Fitting a helical minibinder to a glutathione S-transferase

A protein surface that mixes greasy and charged side chains poses a chemical problem: a binder has to cover the hydrocarbon without stranding any charge away from water or a partner. The site here, on a glutathione S-transferase family protein from Pseudomonadota, was such a surface, with tryptophan, proline and leucine lying among lysines and arginines.

The target sequence: MMPALRLHGYAVSNYFNIVRAALIEKNVEFEIVTVRASQQPDFLAHSPMGKIPVLETPQGWMSETVAILEYIEDTQDGPCLHPVDPYLRARGRQIINIIQMYVEAQVRTLYPGVFMDGKNSPETVEAVRRMLIRASSALGRFGAPWPFLLGKELSYADLFAYYCFDIAERVTCFEYGRSLLAETEGLKAWFALMSKRASSRVVMADFDSALGSYLIEKNAAYNLGNEKWKNYAQRNA

The starting design, a minibinder of 76 residues: MDAFELFFEALMMHIEDFMMLIYRYLNGEMTEEEFEEEMEEFMEELKEFVKSFIYHLRRRKKNGDGDDEDDYRRLS

Modelled complex:
């Protein structure tokens, strides 16, 4: 018998990985269906923008990462990933929005020159750099995490941020020779702690394997090293 | 759960990660150079972890919150 929930996506996708990590953290039974984003009509019927992840449920299909996370929290038992306090929940959404719009969406415009066989215009590289500085300053105004972004308990904000910052860090180290995580007090320590969670280890193992194949497929300029931080830092020292 | 309990739980995650690194080295899964690089990374991670905890304790003391969940980060 198949699990009630099926998560459609691809291990290179940071948004797919956010939802996958959330399901693991809540101890939810689910199946992964490997697909890539598509504009084919049968895929658009389940994901109107043609993007992944897509969650298949007994009641129907849904897309959009934050909507999927809220559905999972509303319908699934297990460790709570939404703060009980409504103000903290709103703060979590505020952090997620800042990261999605001003970090992830920005660095995504650089994927052609980093993860693919394209080139990034100097104008785009500079515009993204300036926005990332503003976003880092904005995130710093929330104070340093301890141990998590909203306080003592893990939340969806941490999961969203972790997978977005993993990609963003790779891009900023490649394009600028600088760590994005270092720009905000406490974020490096938070990222290291997040990387040690059981969900992170499972998801990132599949991500690393899939990224290696993806970089070869795309003939990318980015080079996946065994110790990305050490290799990159040593090249720039 | 108070701040020190959270600290020790997180510290244990770091120590377990390092113990696995030592195990891999002793079983011939990495070179001496690779182990030294990983050890340096671990030491830096641990330093940053301790600094973040000290920063947290200073904010709790400054805000007067004691052992309860501390003042949430706010824009003001």
């Amino acid at each position: 018998m198949m699990p009630a929930l099926r998560l459609h996506g691809y291990a290179v996708s940071n948004y797919f990985n956010i939802v996958r990590a959330a399901l693991i953290e809540k101890n939810v039974e689910f199946e992964i269906v490997t697909v890539r984003a598509s504009q084919q009509p049968d895929f658009l019927a389940h994901s109107p923008m043609g993007k992944i992840p897509v969650l298949e449920t007994p009641q129907g299909w849904m897309s959009e990462t934050v909507a999927i996370l809220e559905y999972i929290e509303d319908t699934q038992d297990g460790p709570c990933l939404h703060p009980v306090d409504p103000y903290l929940r709103a703060r979590g959404r505020q952090i997620i929005n800042i990261i999605q719009m001003y970090v992830e969406a920005q660095v995504r415009t650089l994927y052609p020159g980093v993860f693919m066989d394209g080139k990034n215009s100097p104008e785009t590289v500079e515009a993204v750099r300036r926005m990332l500085i503003r976003a880092s300053s904005a995130l710093g105004r929330f104070g340093a995490p301890w141990p998590f972004l909203l306080g003592k308990e893990l939340s969806y904000a941490d999961l969203f941020a972790y997978y977005c910052f993993d990609i963003a860090e790779r891009v900023t180290c490649f394009e600028y020779g600088r760590s994005l995580l270092a720009e905000t007090e406490g974020l490096k320590a938070w990222f290291a702690l997040m990387s040690k969670r059981a969900s992170s280890r499972v998801v990132m193992a599949d991500f690393d394997s899939a990224l290696g194949s993806y970089l070869i497929e795309k003939n990318a300029a980015y080079n996946l090293g065994n110790e990305k931080w050490k290799n990159y830092a040593q090249r720039n020292a | 759960m108070d701040a020190f309990e959270l600290f020790f739980e997180a510290l244990m995650m770091h120590i377990e990660d390092f113990m696995m690194l030592i195990y891999r080295y002793l079983n011939g899964e990495m070179t001496e150079e690779e182990f030294e690089e990983e050890m340096e990374e671990f030491m830096e991670e641990l330093k940053e972890f301790v600094k973040s905890f000290i920063y947290h304790l200073r904010r709790r003391k400054k805000n007067g919150d004691g052992d309860d969940e501390d003042d949430y980060r706010r824009l003001s």

All structures and effects on binding described here were computed, and none was tested by experiment.

In the starting model, the binder's Phe7 in helix 1 and Phe49, Ser52, Phe53 and His56 in helix 2 gathered around the target's Trp146, a loop residue. The binder's Ala10 and Met13 lay against Leu193 on a target helix, while its Asp17 and Glu45 formed salt bridges with the target's Lys196. A script chose the mutations, and each variant was built on and compared with the incumbent, the best design so far.

The first variant put asparagine in place of Glu69, in helix 3, and the substitution was predicted to be neutral for affinity. The glutamate had rested against the target's Lys152, which the shorter, uncharged asparagine only grazed. Elsewhere, the binder's Arg59 gained a hydrogen bond to the backbone of the target's Ala144. The contact at position 69 seemed dispensable, and the starting design remained the incumbent.

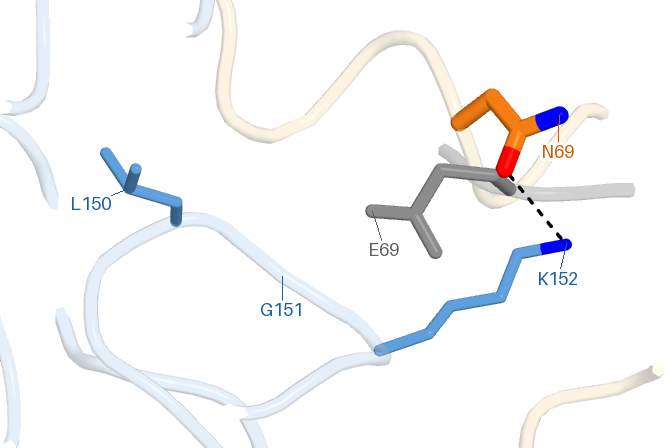
Asparagine in place of Glu69 near the target's Leu150, Gly151 and Lys152, with the old side chain gray, the new one orange and target residues blue. These views use one predicted model apiece and draw its polar contacts as dashes; the description keeps to bonds found in a majority of the models.

With methionine in place of Phe7, in helix 1, predicted affinity decreased. The phenylalanine had leaned on the target's Trp146, whereas the variant could not be placed on the target with confidence. Methionine is hydrophobic too, so the flat, rigid shape of the ring probably mattered. Phe7 stayed.

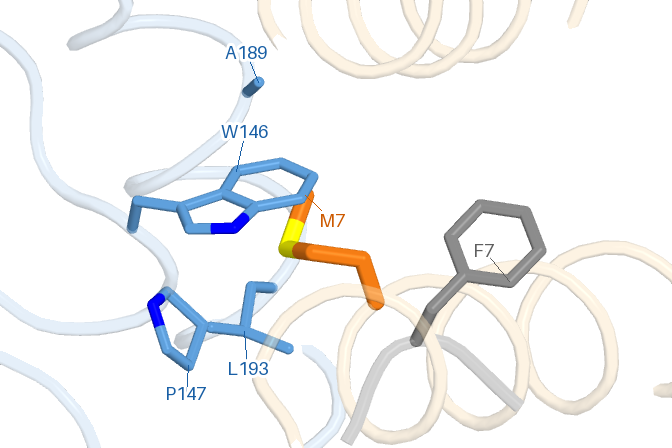
Methionine in place of Phe7, with the target's Trp146, Pro147, Ala189 and Leu193.

The binder bearing histidine in place of Arg74, in helix 3, was expected to engage the target about as tightly as the incumbent. Neither side chain made a lasting contact with the target, which may explain the indifference, although the binder shifted and its Glu41 no longer lay against the target's Lys230. The mutation was not kept.

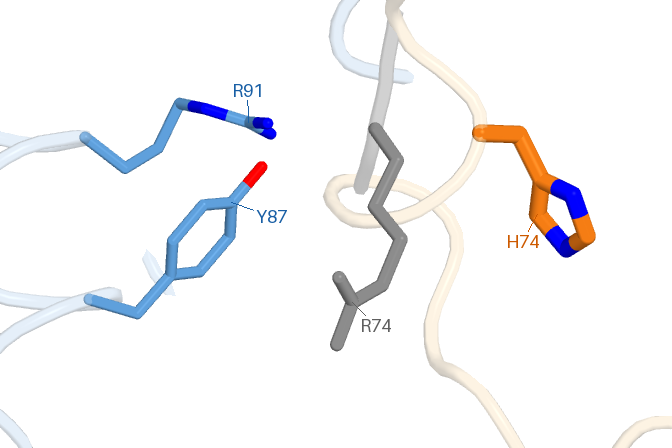
Histidine in place of Arg74, with the target's Tyr87 and Arg91.

When arginine in place of Met13, isoleucine in place of Glu48 and methionine in place of Ser52 were applied together, predicted binding went down sharply. Met13 had covered the target's Leu193, Lys196 and Arg197, Glu48 had brushed Ala189, and Ser52 had sat against Trp146. No reliable binding arrangement emerged for the variant. Arginine may have been repelled by the positive residues, or methionine may have crowded the tryptophan, but the effects could not be separated. All three were dropped.

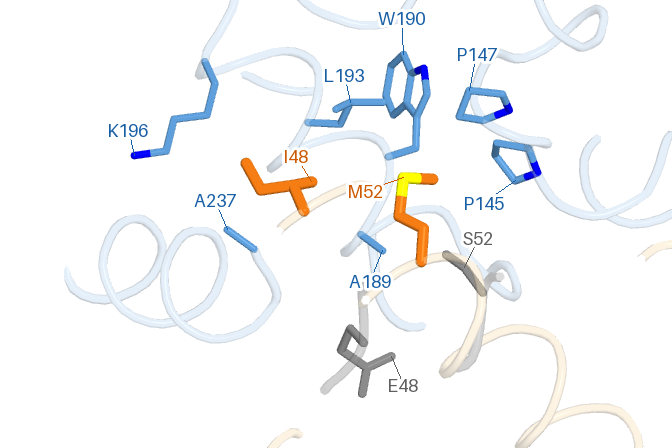
Methionine in place of Ser52 and isoleucine in place of Glu48, with target residues including Pro145, Pro147, Ala189 and Leu193.

Threonine in place of Phe53, in helix 2, made the binder far inferior to the incumbent in predicted binding. Phe53 had been another ring against the target's Trp146, and without it the modeled complex became uncertain. A small, polar threonine presumably could not cover the broad indole ring. The phenylalanine was retained.

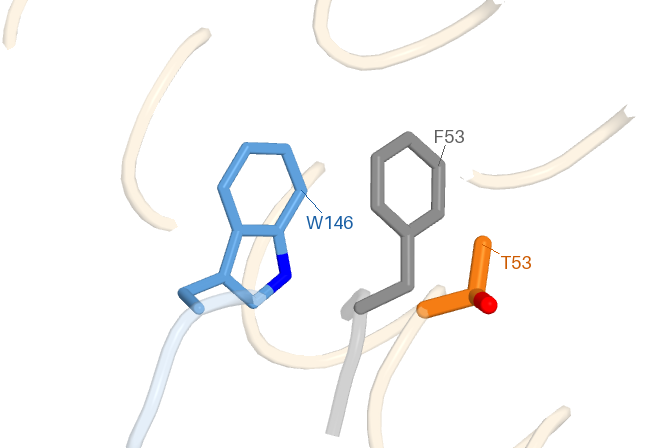
Threonine in place of Phe53, with the target's Trp146.

Serine in place of Glu41, also in helix 2, had essentially no effect on computed affinity. The glutamate had lain along the target's Lys230 and formed a salt bridge with it; the serine, in a shifted complex, only skimmed Asn231 and Arg235. Salt bridges exposed to water often contribute little, and this may have been one. The incumbent stood.

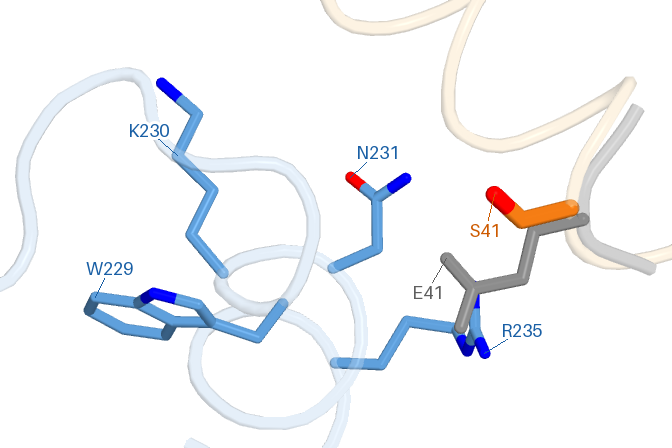
Serine in place of Glu41, with the target's Trp229, Lys230, Asn231 and Arg235.

With leucine in place of Glu38, aspartate in place of Glu45 and isoleucine in place of Ser52, all in helix 2, expected affinity fell steeply. Glu38 had paired with the target's Lys230, Glu45 had touched Ala192 and paired with Lys196, and Ser52 had adjoined Trp146. The variant had no dependable position on the target and was discarded. Aspartate may have been too short for its lysine. This was also another large loss involving a bulkier residue at 52, which suggested limited room there without proving it.

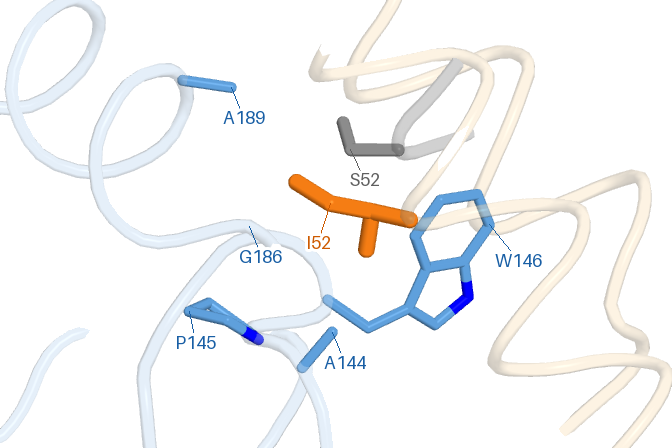
Isoleucine in place of Ser52, with target residues including Ala144, Pro145, Trp146 and Ala189.

The binder bearing leucine in place of Ala10, in helix 1, was predicted to engage the target more tightly than the incumbent. Alanine had reached only the target's Leu193, while leucine extended to Trp146 and Pro147 as well. The binder resettled, bringing its His14 and Phe49 onto Leu193, although its Leu6 lost the target's Lys152 and its Met13 lost Leu193 and Arg197. The larger side chain probably filled a hydrophobic gap between the target's loop and helix. This variant became the incumbent.

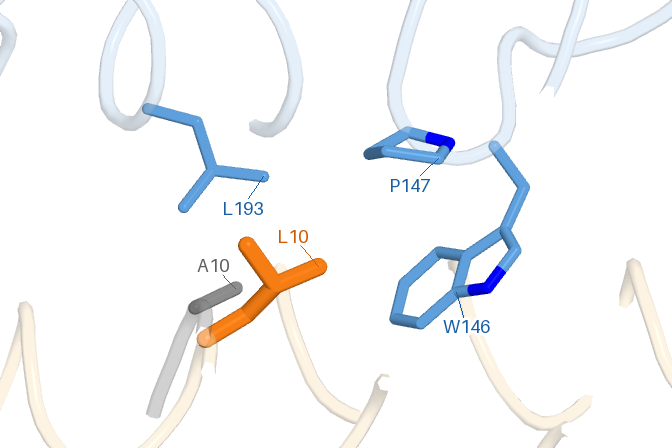
Leucine in place of Ala10, with the target's Trp146, Pro147 and Leu193.

When aspartate in place of Ala3 and phenylalanine in place of His14 were applied to helix 1, modeled binding went up greatly. Ala3 had made no regular contact, but aspartate formed a salt bridge with the target's Lys152. Phenylalanine kept the histidine's contacts with Leu193 and Lys196 and added Ala192, plausibly because a nonpolar ring suits these side chains, including the hydrocarbon stem of lysine. As the binder shifted, its Met1 backbone hydrogen-bonded to Lys152 and its Leu6 returned to that residue. Neither mutation was tried alone, and both were carried forward.

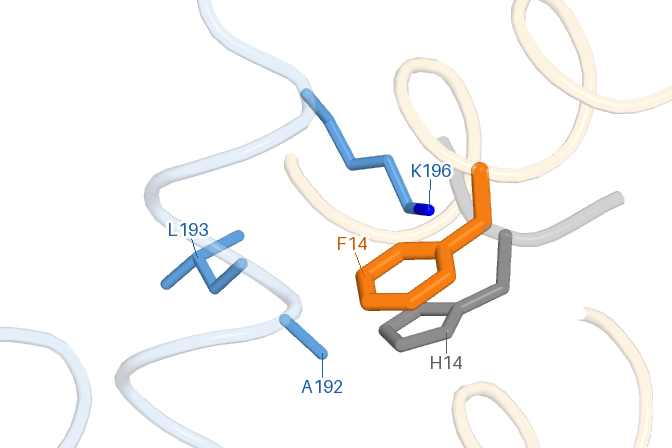
Phenylalanine in place of His14, with the target's Ala192, Leu193 and Lys196.

Alanine in place of Ser52, asparagine in place of Tyr55 and tyrosine in place of Ser76 together made the binder superior to the incumbent in predicted binding. Ser52 by then hardly touched the target's Trp146, whereas alanine, small, nonpolar and at home in a helix, nestled against it. Asn55 gave up the tyrosine's packing on Ala144 and merely brushed Glu185, and the terminal Tyr76 found no consistent partner. The binder's Tyr72 gained contact with the target's Leu88, while its Asp3 lost the salt bridge. Alanine offered a plausible explanation, but the credit belonged to the set, and all three entered the incumbent.

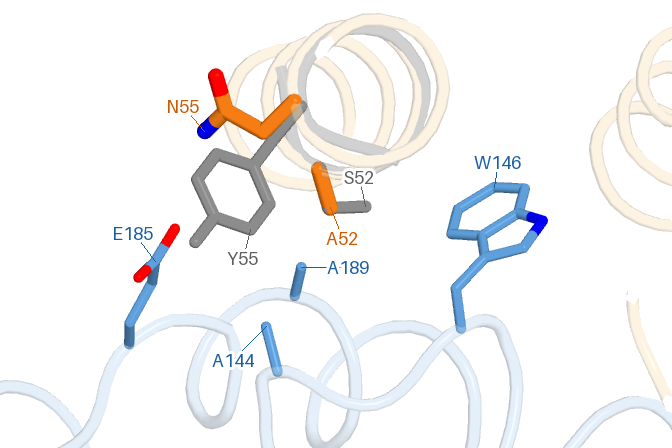
Alanine in place of Ser52 and asparagine in place of Tyr55, with the target's Ala144, Trp146, Glu185 and Ala189.

The double substitution of valine in place of Leu6 and tyrosine in place of Phe49 reduced predicted affinity. Position 6 still met the target's Pro147 and Lys152, and position 49 still met Trp146, so the contacts did not explain the loss. Valine's shorter reach and weaker preference for helices, or the added hydroxyl of tyrosine, could have been responsible. Neither was adopted.

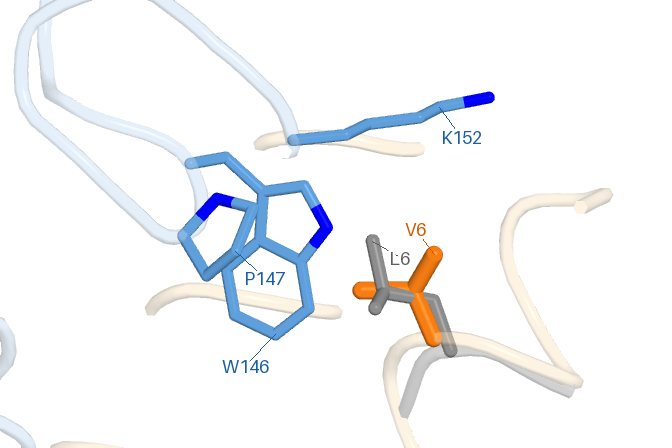
Valine in place of Leu6, with the target's Trp146, Pro147 and Lys152.

With aspartate in place of Glu37, lysine in place of Glu45 and asparagine in place of Phe53, computed affinity decreased greatly. Glu37 had only skirted the target's Lys228, but Glu45 had paired with Lys196 and Phe53 had covered Trp146. The variant yielded no trustworthy complex and was set aside. Lysine would have brought like charges together, though the earlier threonine result suggested that losing the ring at 53 might have been enough.

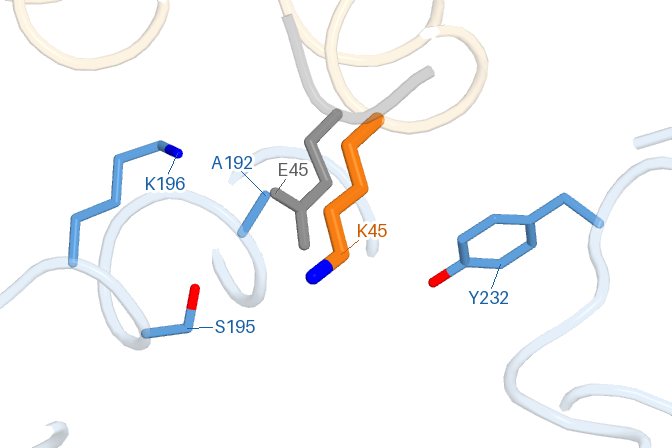
Lysine in place of Glu45, with the target's Ala192, Ser195, Lys196 and Tyr232.

The binder bearing isoleucine in place of Leu21, tyrosine in place of Phe53 and asparagine in place of Tyr76 was expected to bind about as tightly as the incumbent. Positions 21 and 76 had no stable target contact before or after, and the binder's Tyr72 left the target's Leu88. Tyr53 lay on Trp146 as phenylalanine had, which, alongside the threonine and asparagine variants, pointed to a need for an aromatic ring. The incumbent was unchanged.

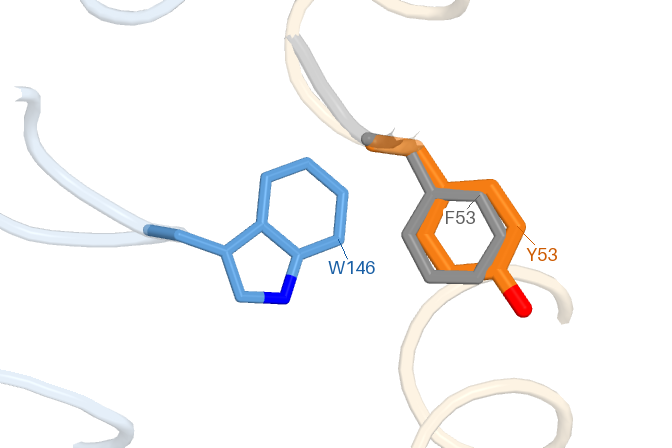
Tyrosine in place of Phe53, with the target's Trp146.

When valine in place of Glu41 was applied, predicted binding stayed roughly flat. The glutamate's contact with the target's Lys230 disappeared and valine made none that persisted, while the binder's Glu48 picked up a salt bridge with the target's Lys188. As with serine, position 41 appeared to matter little. The glutamate stayed.

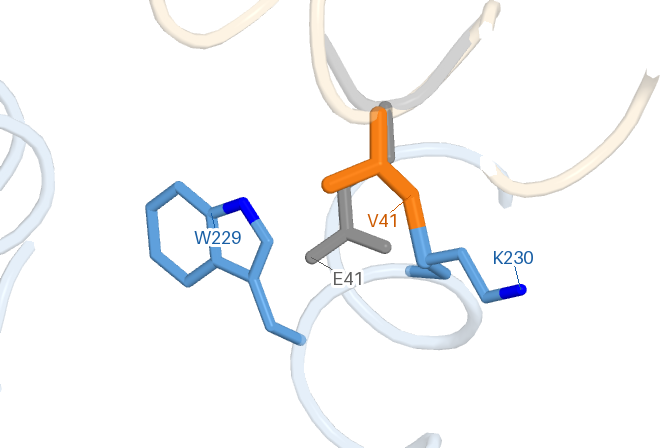
Valine in place of Glu41, with the target's Trp229 and Lys230.

Valine in place of Leu6, combined with tyrosine in place of Arg74, left the binder inferior to the incumbent in modeled binding. Leucine had touched the target's Pro147 and Lys152; in the shifted complex, valine touched Trp146 and Pro147. Tyr74 reached the target's Phe142, where arginine had had no steady partner, but the binder's Tyr72 lost Leu88. Both variants containing Val6 had fared worse, making it the likely liability, though it was never tested alone. The pair was not kept.

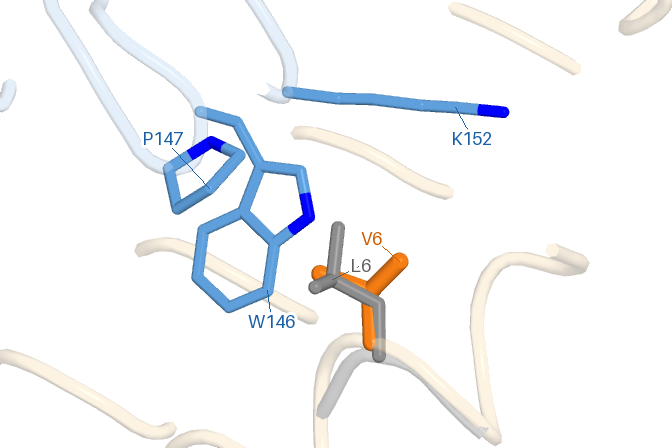
Valine in place of Leu6, with the target's Trp146, Pro147 and Lys152.

The best design overall therefore carried Asp3, Leu10, Phe14, Ala52, Asn55 and Tyr76. It was predicted to bind far better than the starting design, and its interface was modeled with confidence.

The final sequence: MDDFELFFELLMMFIEDFMMLIYRYLNGEMTEEEFEEEMEEFMEELKEFVKAFINHLRRRKKNGDGDDEDDYRRLY

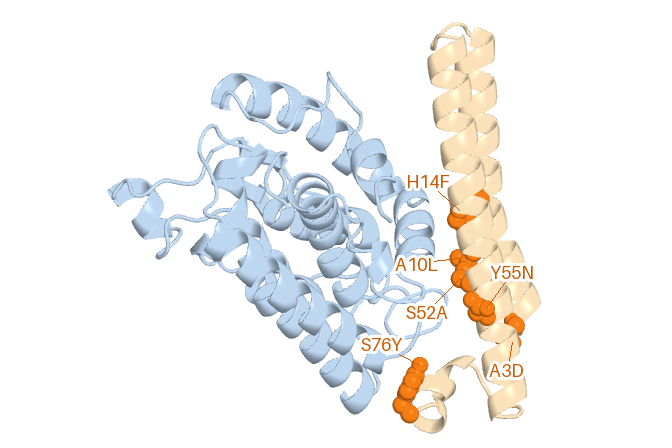
The final complex, with the target pale blue, the binder pale orange and side chains that differ from the start shown as orange spheres.

For this target, the predictions favored a continuous nonpolar cover over Trp146, Pro147 and Leu193. On the binder, that meant aromatic rings at 7 and 53, supported by Phe49 and His56, and leucine rather than alanine at 10. With less certainty, since the evidence came from combined mutations, they favored leucine at 6, methionine at 13, phenylalanine at 14 and a small residue such as alanine at 52. Acidic side chains at 17 and 45 complemented the target's Lys196, while positions 41, 69 and 74 tolerated the single changes tried. The predictions argued most clearly against giving up the rings at 7 and 53, and more tentatively against bulk at 52, valine at 6 and positive charge facing Lys196.